# A nanobody against the helical face of a Veillonella PTS EIIA protein

How can a binder cover a patch that is both greasy and charged? On this PTS EIIA type-2 domain-containing protein from Veillonella, the site was a mostly helical surface where alanines, a leucine and aromatic rings lay among carboxylates and a lysine. A partner has to shield the nonpolar parts from water without stranding the charges beside them.

Target sequence: MKITDLLKPQSILLNASPTNKADAIYTLGDLMDKGGNLSDKAEYLEAVFAREESGSTGLGDGIATPHAKSAGVKEAGLAAMVVPNGVDFEALDGQPSRLFFMIAAPEGAAIM

Starting binder, a 112-residue nanobody (VHH): EVQLVESGGGLVQAGGSLRLSCVASGIDIRNDLMAWYRQPPGNERDWVATIFRKTTWSADSVKGRFTVSRDNAKNTLYLQMNSLEPEDTATYYCWDEANKIWGQGTLVTVSS

The predicted pose of the binder on its target:
Amino acid sequence: MKITDLLKPQSILLNASPTNKADAIYTLGDLMDKGGNLSDKAEYLEAVFAREESGSTGLGDGIATPHAKSAGVKEAGLAAMVVPNGVDFEALDGQPSRLFFMIAAPEGAAIM
Amino acid sequence: EVQLVESGGGLVQAGGSLRLSCVASGIDIRNDLMAWYRQPPGNERDWVATIFRKTTWSADSVKGRFTVSRDNAKNTLYLQMNSLEPEDTATYYCWDEANKIWGQGTLVTVSS
Repeated sequence: MKITDLLKPQSILLNASPTNKADAIYTLGDLMDKGGNLSDKAEYLEAVFAREESGSTGLGDGIATPHAKSAGVKEAGLAAMVVPNGVDFEALDGQPSRLFFMIAAPEGAAIM
Repeated sequence: EVQLVESGGGLVQAGGSLRLSCVASGIDIRNDLMAWYRQPPGNERDWVATIFRKTTWSADSVKGRFTVSRDNAKNTLYLQMNSLEPEDTATYYCWDEANKIWGQGTLVTVSS
């Protein structure tokens, strides 16, 4: 399985302006849902928010990878978002995050 | 008609507390990302706090003092504001991300 099989054009947003961390995650959830990967967007997003509470997925150098396994995911997928002006994602290096890859997986999937 | 109506604002002395309410009508906010923003006099609208299902996030400036919550039975969002400071003086707005709507705002004035 290649990354291009997981990341569909409709799940990509190249010029986003979320105002905060929660807005960024919610926007990525909408993009994921456009890819047809979710059976329950709200359940998936709740899992992403819960995972984020245990430690930021803002890796530093402007990159963040919000993710979760959830029963609300029917098919593994990716969403991608570019935030040119940056948004505070509580990254490990304290810098704003600008490139986002959100990862969705069904429960029991090995790819998370 | 979809609308959000804030209430609970007023004049309070520094160190005091207020609880703001945002009653939603025409929509069910249970699975929506809901937020509080504030606009200090002469300034831009700033993010305050966000709730999605059981997960909450707050701006650093209000962390530990303000608590966002909701009552699904009343379709109502709350902001409990404690240890108020003069810098908290602003018009407070409720926001529903899914429907892209604002409430009318409720004014909070904190005197020293």

Residues are numbered sequentially along each chain, not by an antibody scheme. All structures and binding effects here were computed, and none should be taken as an experimental result.

In the starting model, the binder's CDR2 lay across target Ala22, Tyr26, Ala42, Leu45, Glu46, Phe49 and Glu53. CDR1 met Ala22, Tyr26 and Ala42, CDR3 approached Asp23 and Tyr26, and the framework reached the target's loop residues Thr19 and Asn20. Each step made one edit to the running best.

## CDR2 and its neighbouring loops

Step 1 altered the binder by R53F, and its predicted grip on the target loosened greatly. In CDR2, Arg53 had lain against target Ala42 and Glu46, with a hydrogen bond to the Ala42 backbone and a salt bridge to Glu46. The variant could not be placed reliably. A phenyl ring offers neither charge nor a hydrogen-bond donor, which probably made it a poor partner for this acidic spot.

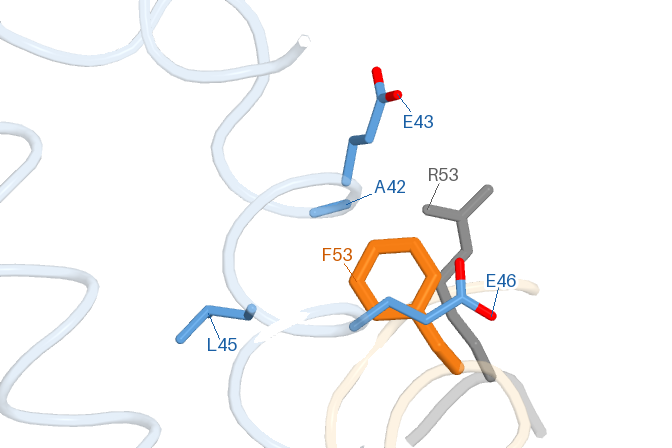
R53F laid onto the earlier pose near target Ala42, Glu43, Leu45 and Glu46, with the old side chain gray, the new one orange and target residues blue. These views use one predicted model apiece and draw its polar contacts as dashes; the discussion ignores those that don't recur across predictions.

Step 2 tried K54E, also in CDR2, and the computed verdict was a badly impaired binder. Lys54 had only grazed target Glu46, yet the variant found no dependable binding position. Reversing the charge beside a carboxylate may have turned a loose attraction into repulsion.

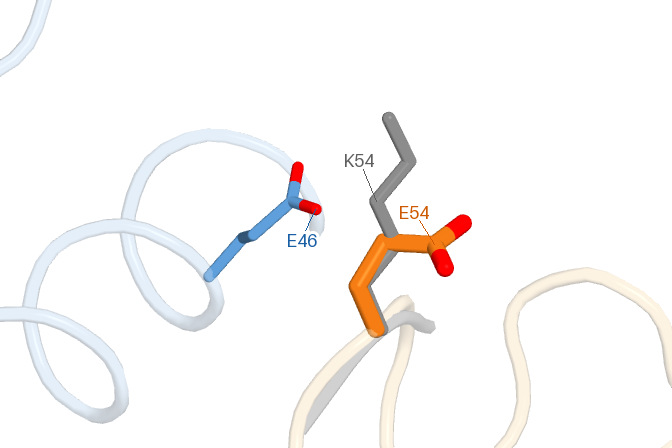
K54E laid onto the earlier pose, with target Glu46.

In step 3, the A98M variant was predicted to bind far less tightly than the running best. Ala98, in CDR3, had just brushed target Tyr26, and with methionine the model gave no trustworthy arrangement. That faint contact does not explain so large a loss, though a long nonpolar chain may have been ill suited to its surroundings.

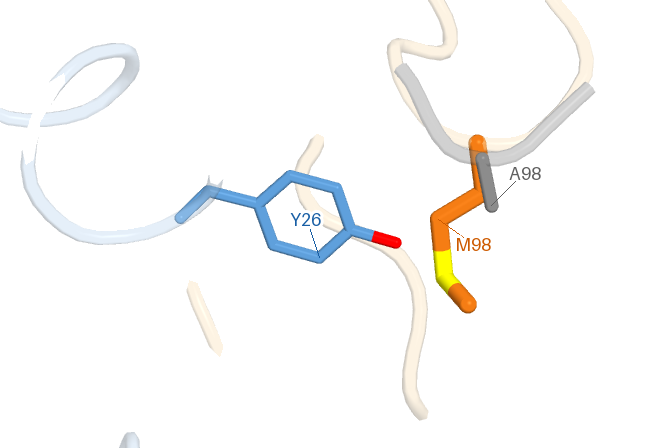
A98M beside target Tyr26.

Step 4 made F52L, and the expected affinity sank below the running best. Phe52 of CDR2 had nestled among target Tyr26, Ala42, Leu45 and Phe49, while the leucine variant's placement was uncertain. Leucine is hydrophobic too, so the loss suggested that this patch needed the breadth or flatness of a ring.

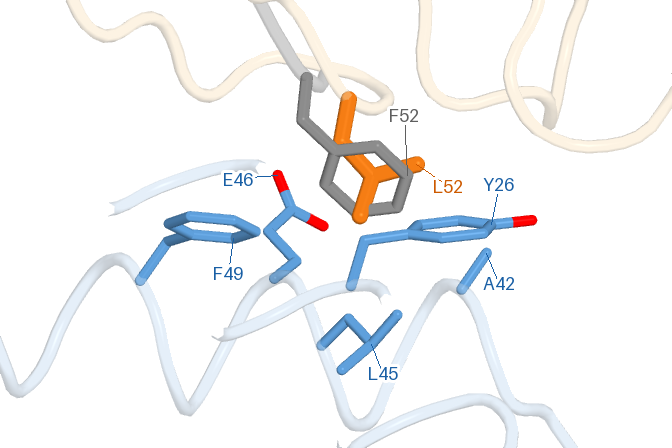
F52L among target Tyr26, Ala42, Leu45, Glu46 and Phe49.

Step 5 changed CDR1 by N31V, leaving the modelled grip about as it was. Asn31 had rested on target Ala42, whereas valine made no lasting contact and the binder shifted. Its Leu33 reached target Phe49, Tyr37 traded a hydrogen bond with Thr19 for contact with Asn20, Trp47 moved from Asn20 to Glu90, and Phe52 left Tyr26. These changes apparently cancelled out, and the starting design remained the running best.

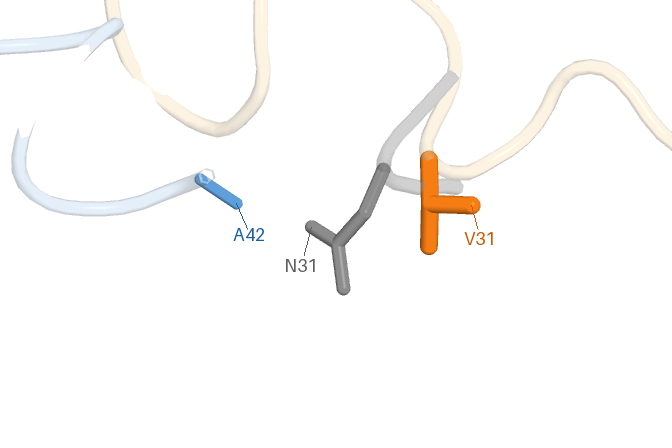
N31V near target Ala42.

## CDR3 and the surroundings of target Tyr26

Step 6 introduced E97K, and the prediction was an improved binder. Glu97 of CDR3 had leaned on target Tyr26 while holding its negative charge close to Asp23. Lysine kept the Tyr26 contact, lay against Asp23 in a salt bridge and hydrogen-bonded to Thr27. Replacing repulsion with attraction was the likely source of the gain, and the edit was carried forward.

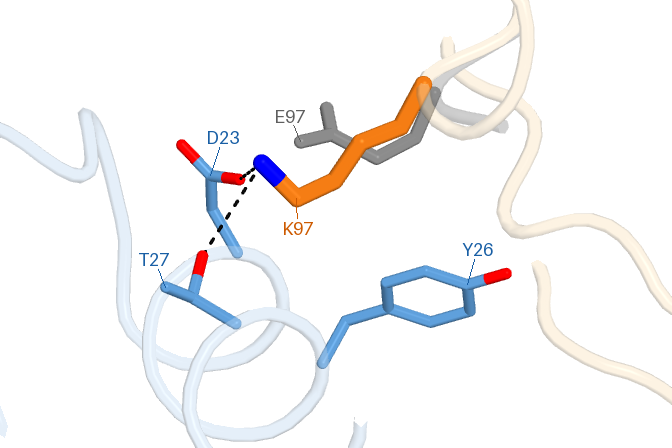
E97K with target Asp23, Tyr26 and Thr27.

In step 7, the A98E variant was predicted to bind more tightly than the running best. Where alanine had skimmed target Tyr26, Glu98 hydrogen-bonded to it and formed a salt bridge with Lys41. These gains seemingly outweighed the nearby like charge of target Asp30 and the contacts lost between binder Thr50 and target Ala22, and binder Thr55 and target Glu53. Methionine, tried before Lys97 was present, could have offered no such polar pairing, so chemistry probably mattered more than length. Glu98 was kept alongside Lys97.

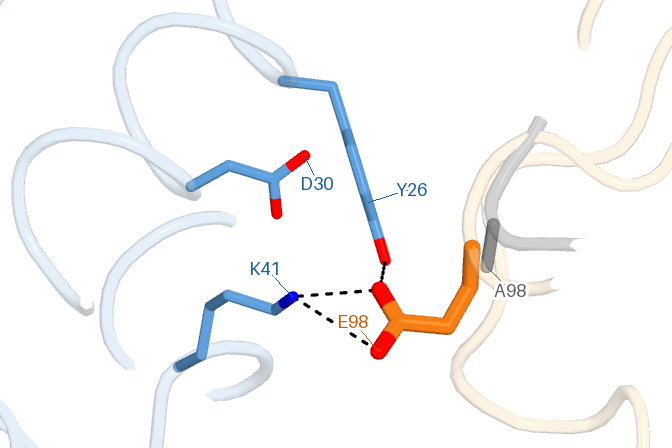
A98E with target Tyr26, Asp30 and Lys41.

Step 8 made F52A, and the computed affinity fell far below the running best. The binder's Phe52 had by then spanned target Tyr26, Ala42, Leu45, Glu46 and Phe49, but alanine reached only Phe49. Elsewhere, binder Leu33 slid from Ala22 to Phe49, Arg53 lost its salt bridge to Glu46, and Lys97 no longer rested on Thr27. New contacts, from binder Tyr37 to Asn20 and Thr50 to Ala22, did not compensate. Together with the leucine result, this suggested that the ring both filled the patch and held its neighbours in register.

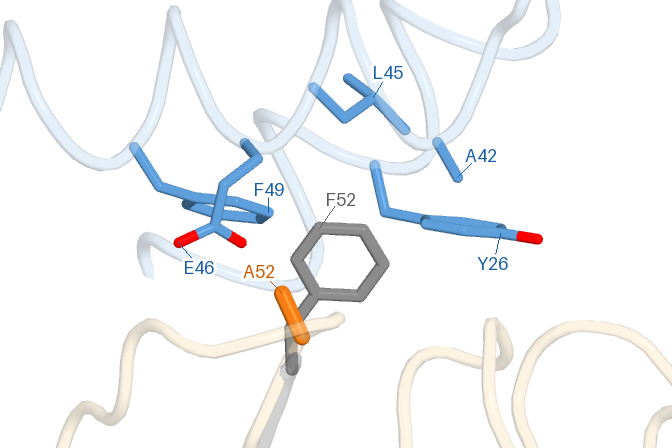
F52A among target Tyr26, Ala42, Leu45, Glu46 and Phe49.

Step 9 altered CDR1 by D32E, which loosened the predicted grip. Asp32 had been in marginal contact with target Tyr26, and glutamate held no consistent contact with the target. The charge was unchanged, and the contacts offer little explanation for the cost of an extra methylene.

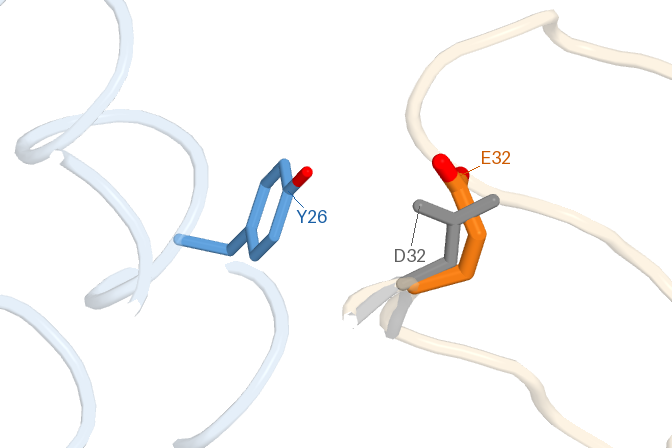
D32E near target Tyr26.

Step 10 tried K97Q, and the model's verdict was an impaired binder. Glutamine still touched target Tyr26 and hydrogen-bonded to Asp23, but it gave up lysine's salt bridge to Asp23 and its hydrogen bond to Thr27. Since lysine outperformed both an acid and a neutral amide, positive charge appeared to contribute more than simple relief from repulsion. Lys97 stayed.

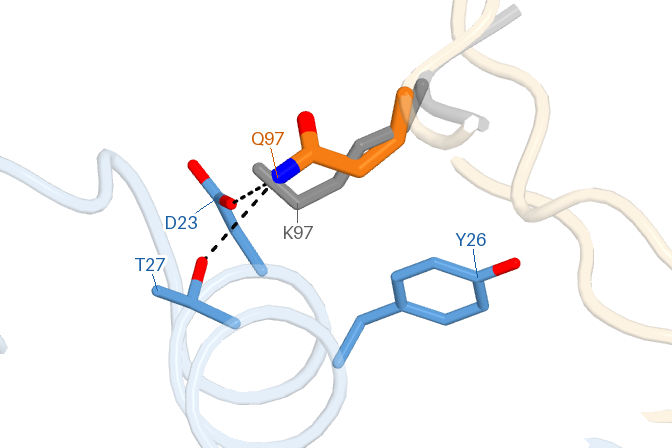
K97Q with target Asp23, Tyr26 and Thr27.

## CDR1 at target Ala22, and CDR2 at Glu46

In step 11, the L33H variant was predicted to bind much less tightly than the running best. Leu33 of CDR1 had sat against target Ala22 and Tyr26, and with histidine the complex could not be modelled with any assurance. A flat, polar imidazole was probably a poor match for a spot lined by a methyl group and an aromatic ring.

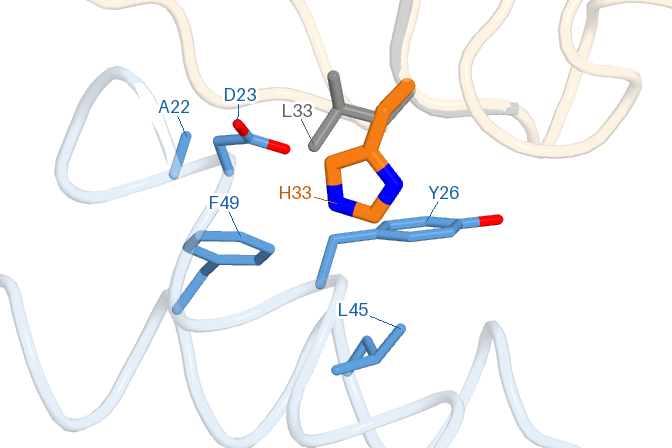
L33H laid onto the earlier pose, with target Ala22, Asp23, Tyr26, Leu45 and Phe49.

Step 12 made L33K, and the expected affinity again dropped far below the running best. Leucine's contacts with target Ala22 and Tyr26 gave way to an uncertain placement. Although target Asp23 was nearby, lysine may have had to bury its charge against nonpolar surface, at a high cost in lost hydration.

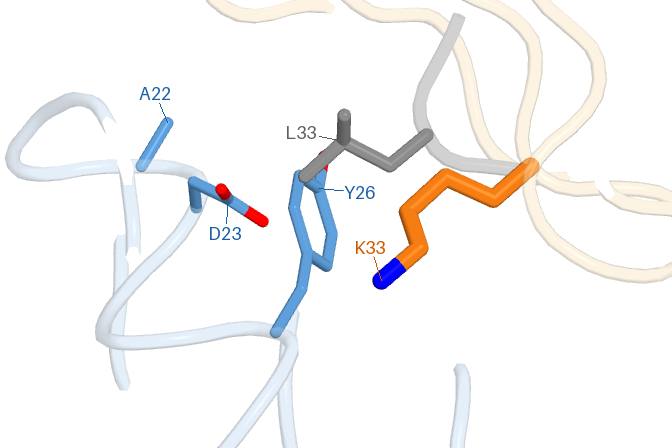
L33K with target Ala22, Asp23 and Tyr26.

Step 13 altered CDR2 by R53T, and the modelled grip loosened sharply. Arg53 had covered target Ala42 and Glu46 and paired with the latter's charge. Threonine still touched and hydrogen-bonded to Glu46, but it lost Ala42 and could form no salt bridge. With phenylalanine also faring badly, the position seemed to need arginine's reach and charge, beyond bulk or a hydrogen bond alone.

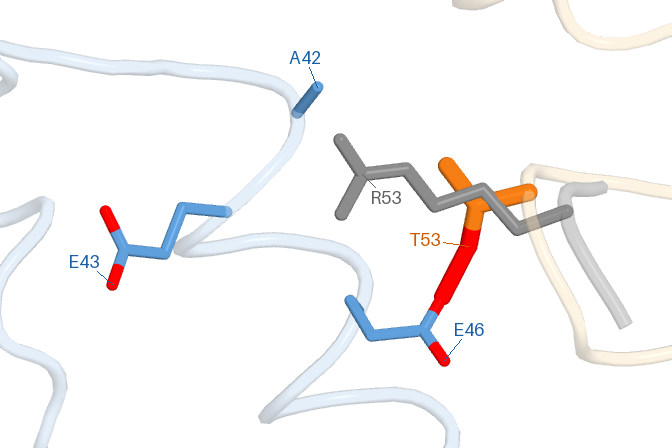
R53T with target Ala42, Glu43 and Glu46.

Step 14 introduced L33V, and the prediction was a severely impaired binder. Leucine had fitted against target Ala22 and Tyr26, while the valine variant had no credible docked position. Valine is nonpolar but shorter, and branches nearer the backbone. Taken with histidine and lysine, it implied that leucine's shape mattered as well as its hydrophobicity.

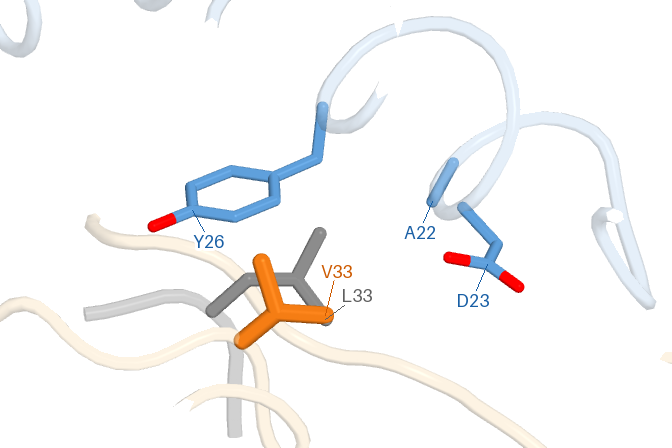
L33V with target Ala22, Asp23 and Tyr26.

## CDR2 around target Phe49

In step 15, the W57F variant was predicted to bind more tightly than the running best. Phenylalanine retained tryptophan's contacts with target Ala22 and Phe49 and added Lys21. Binder Thr50 regained Ala22, while Thr55 met Phe49 and hydrogen-bonded to Glu53. The smaller ring may have let this stretch of CDR2 settle closer to the target. Phe57 was carried forward.

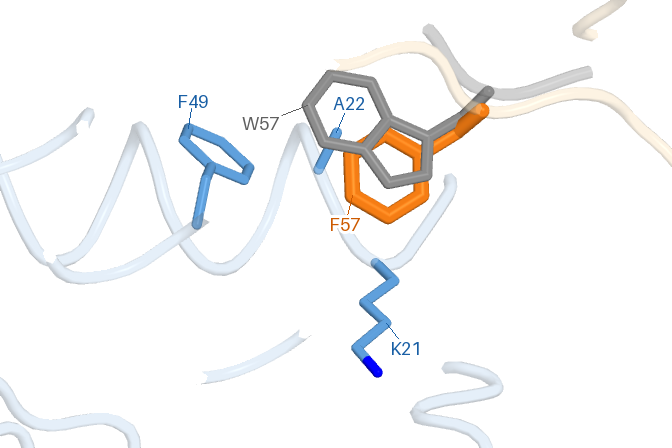
W57F with target Lys21, Ala22 and Phe49.

Step 16 made T55H, and the computed affinity rose above the running best. Threonine had touched target Phe49 and hydrogen-bonded to Glu53. Histidine preserved both interactions, added a hydrogen bond to Glu46 and lay against Glu46 and Ala50. The binder's Arg53 lost its salt bridge to Glu46 but paired with target Glu43 in the resulting model. An imidazole can cover nonpolar surface while hydrogen-bonding at its edges, which probably suited this mixed patch. The edit was kept.

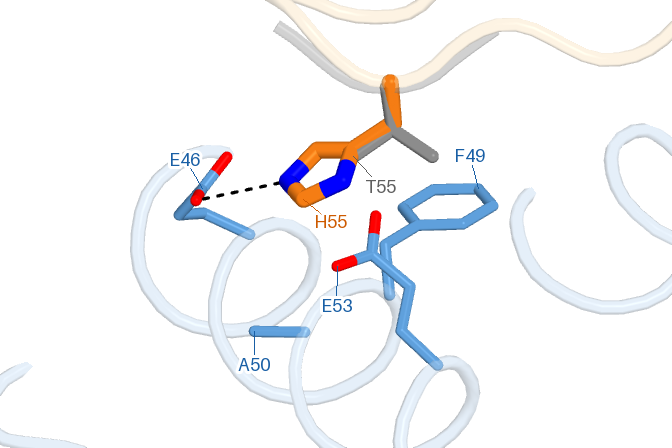
T55H with target Glu46, Phe49, Ala50 and Glu53.

## The interface as a whole

The best design overall combined T55H, W57F, E97K and A98E. It was predicted to bind far better than the start, and its interface was modelled with confidence.

Final sequence: EVQLVESGGGLVQAGGSLRLSCVASGIDIRNDLMAWYRQPPGNERDWVATIFRKHTFSADSVKGRFTVSRDNAKNTLYLQMNSLEPEDTATYYCWDKENKIWGQGTLVTVSS

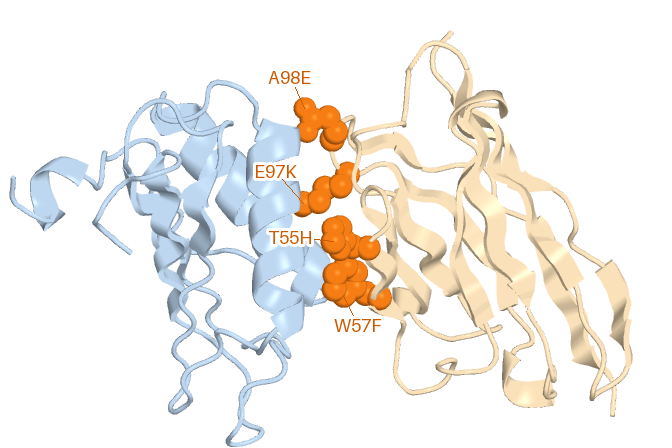
The whole final complex, with the target pale blue, the binder pale orange and the side chains that differ from the start as orange spheres.

The predictions favored a closely fitted hydrophobic core. On the binder, this meant Leu33 against target Ala22 and Tyr26, the Phe52 ring across Tyr26, Ala42, Leu45 and Phe49, and phenylalanine rather than tryptophan at 57, against Ala22 and Phe49.

Around that core, they favored polar side chains matched to their neighbours. Binder Arg53 faced target Glu43 and Glu46, His55 linked Glu46 and Glu53, Lys97 met Asp23 and Thr27, and Glu98 engaged Tyr26 and Lys41. Position 31 tolerated valine, with a shift in the binder's placement.

The models argued against smaller side chains at binder positions 33 and 52, polar or charged ones at 33, and loss of the positive charge at 53 or 97. They also disfavored glutamate at 32 or 54 and methionine at 98, all positions whose original residues had scarcely reached the target.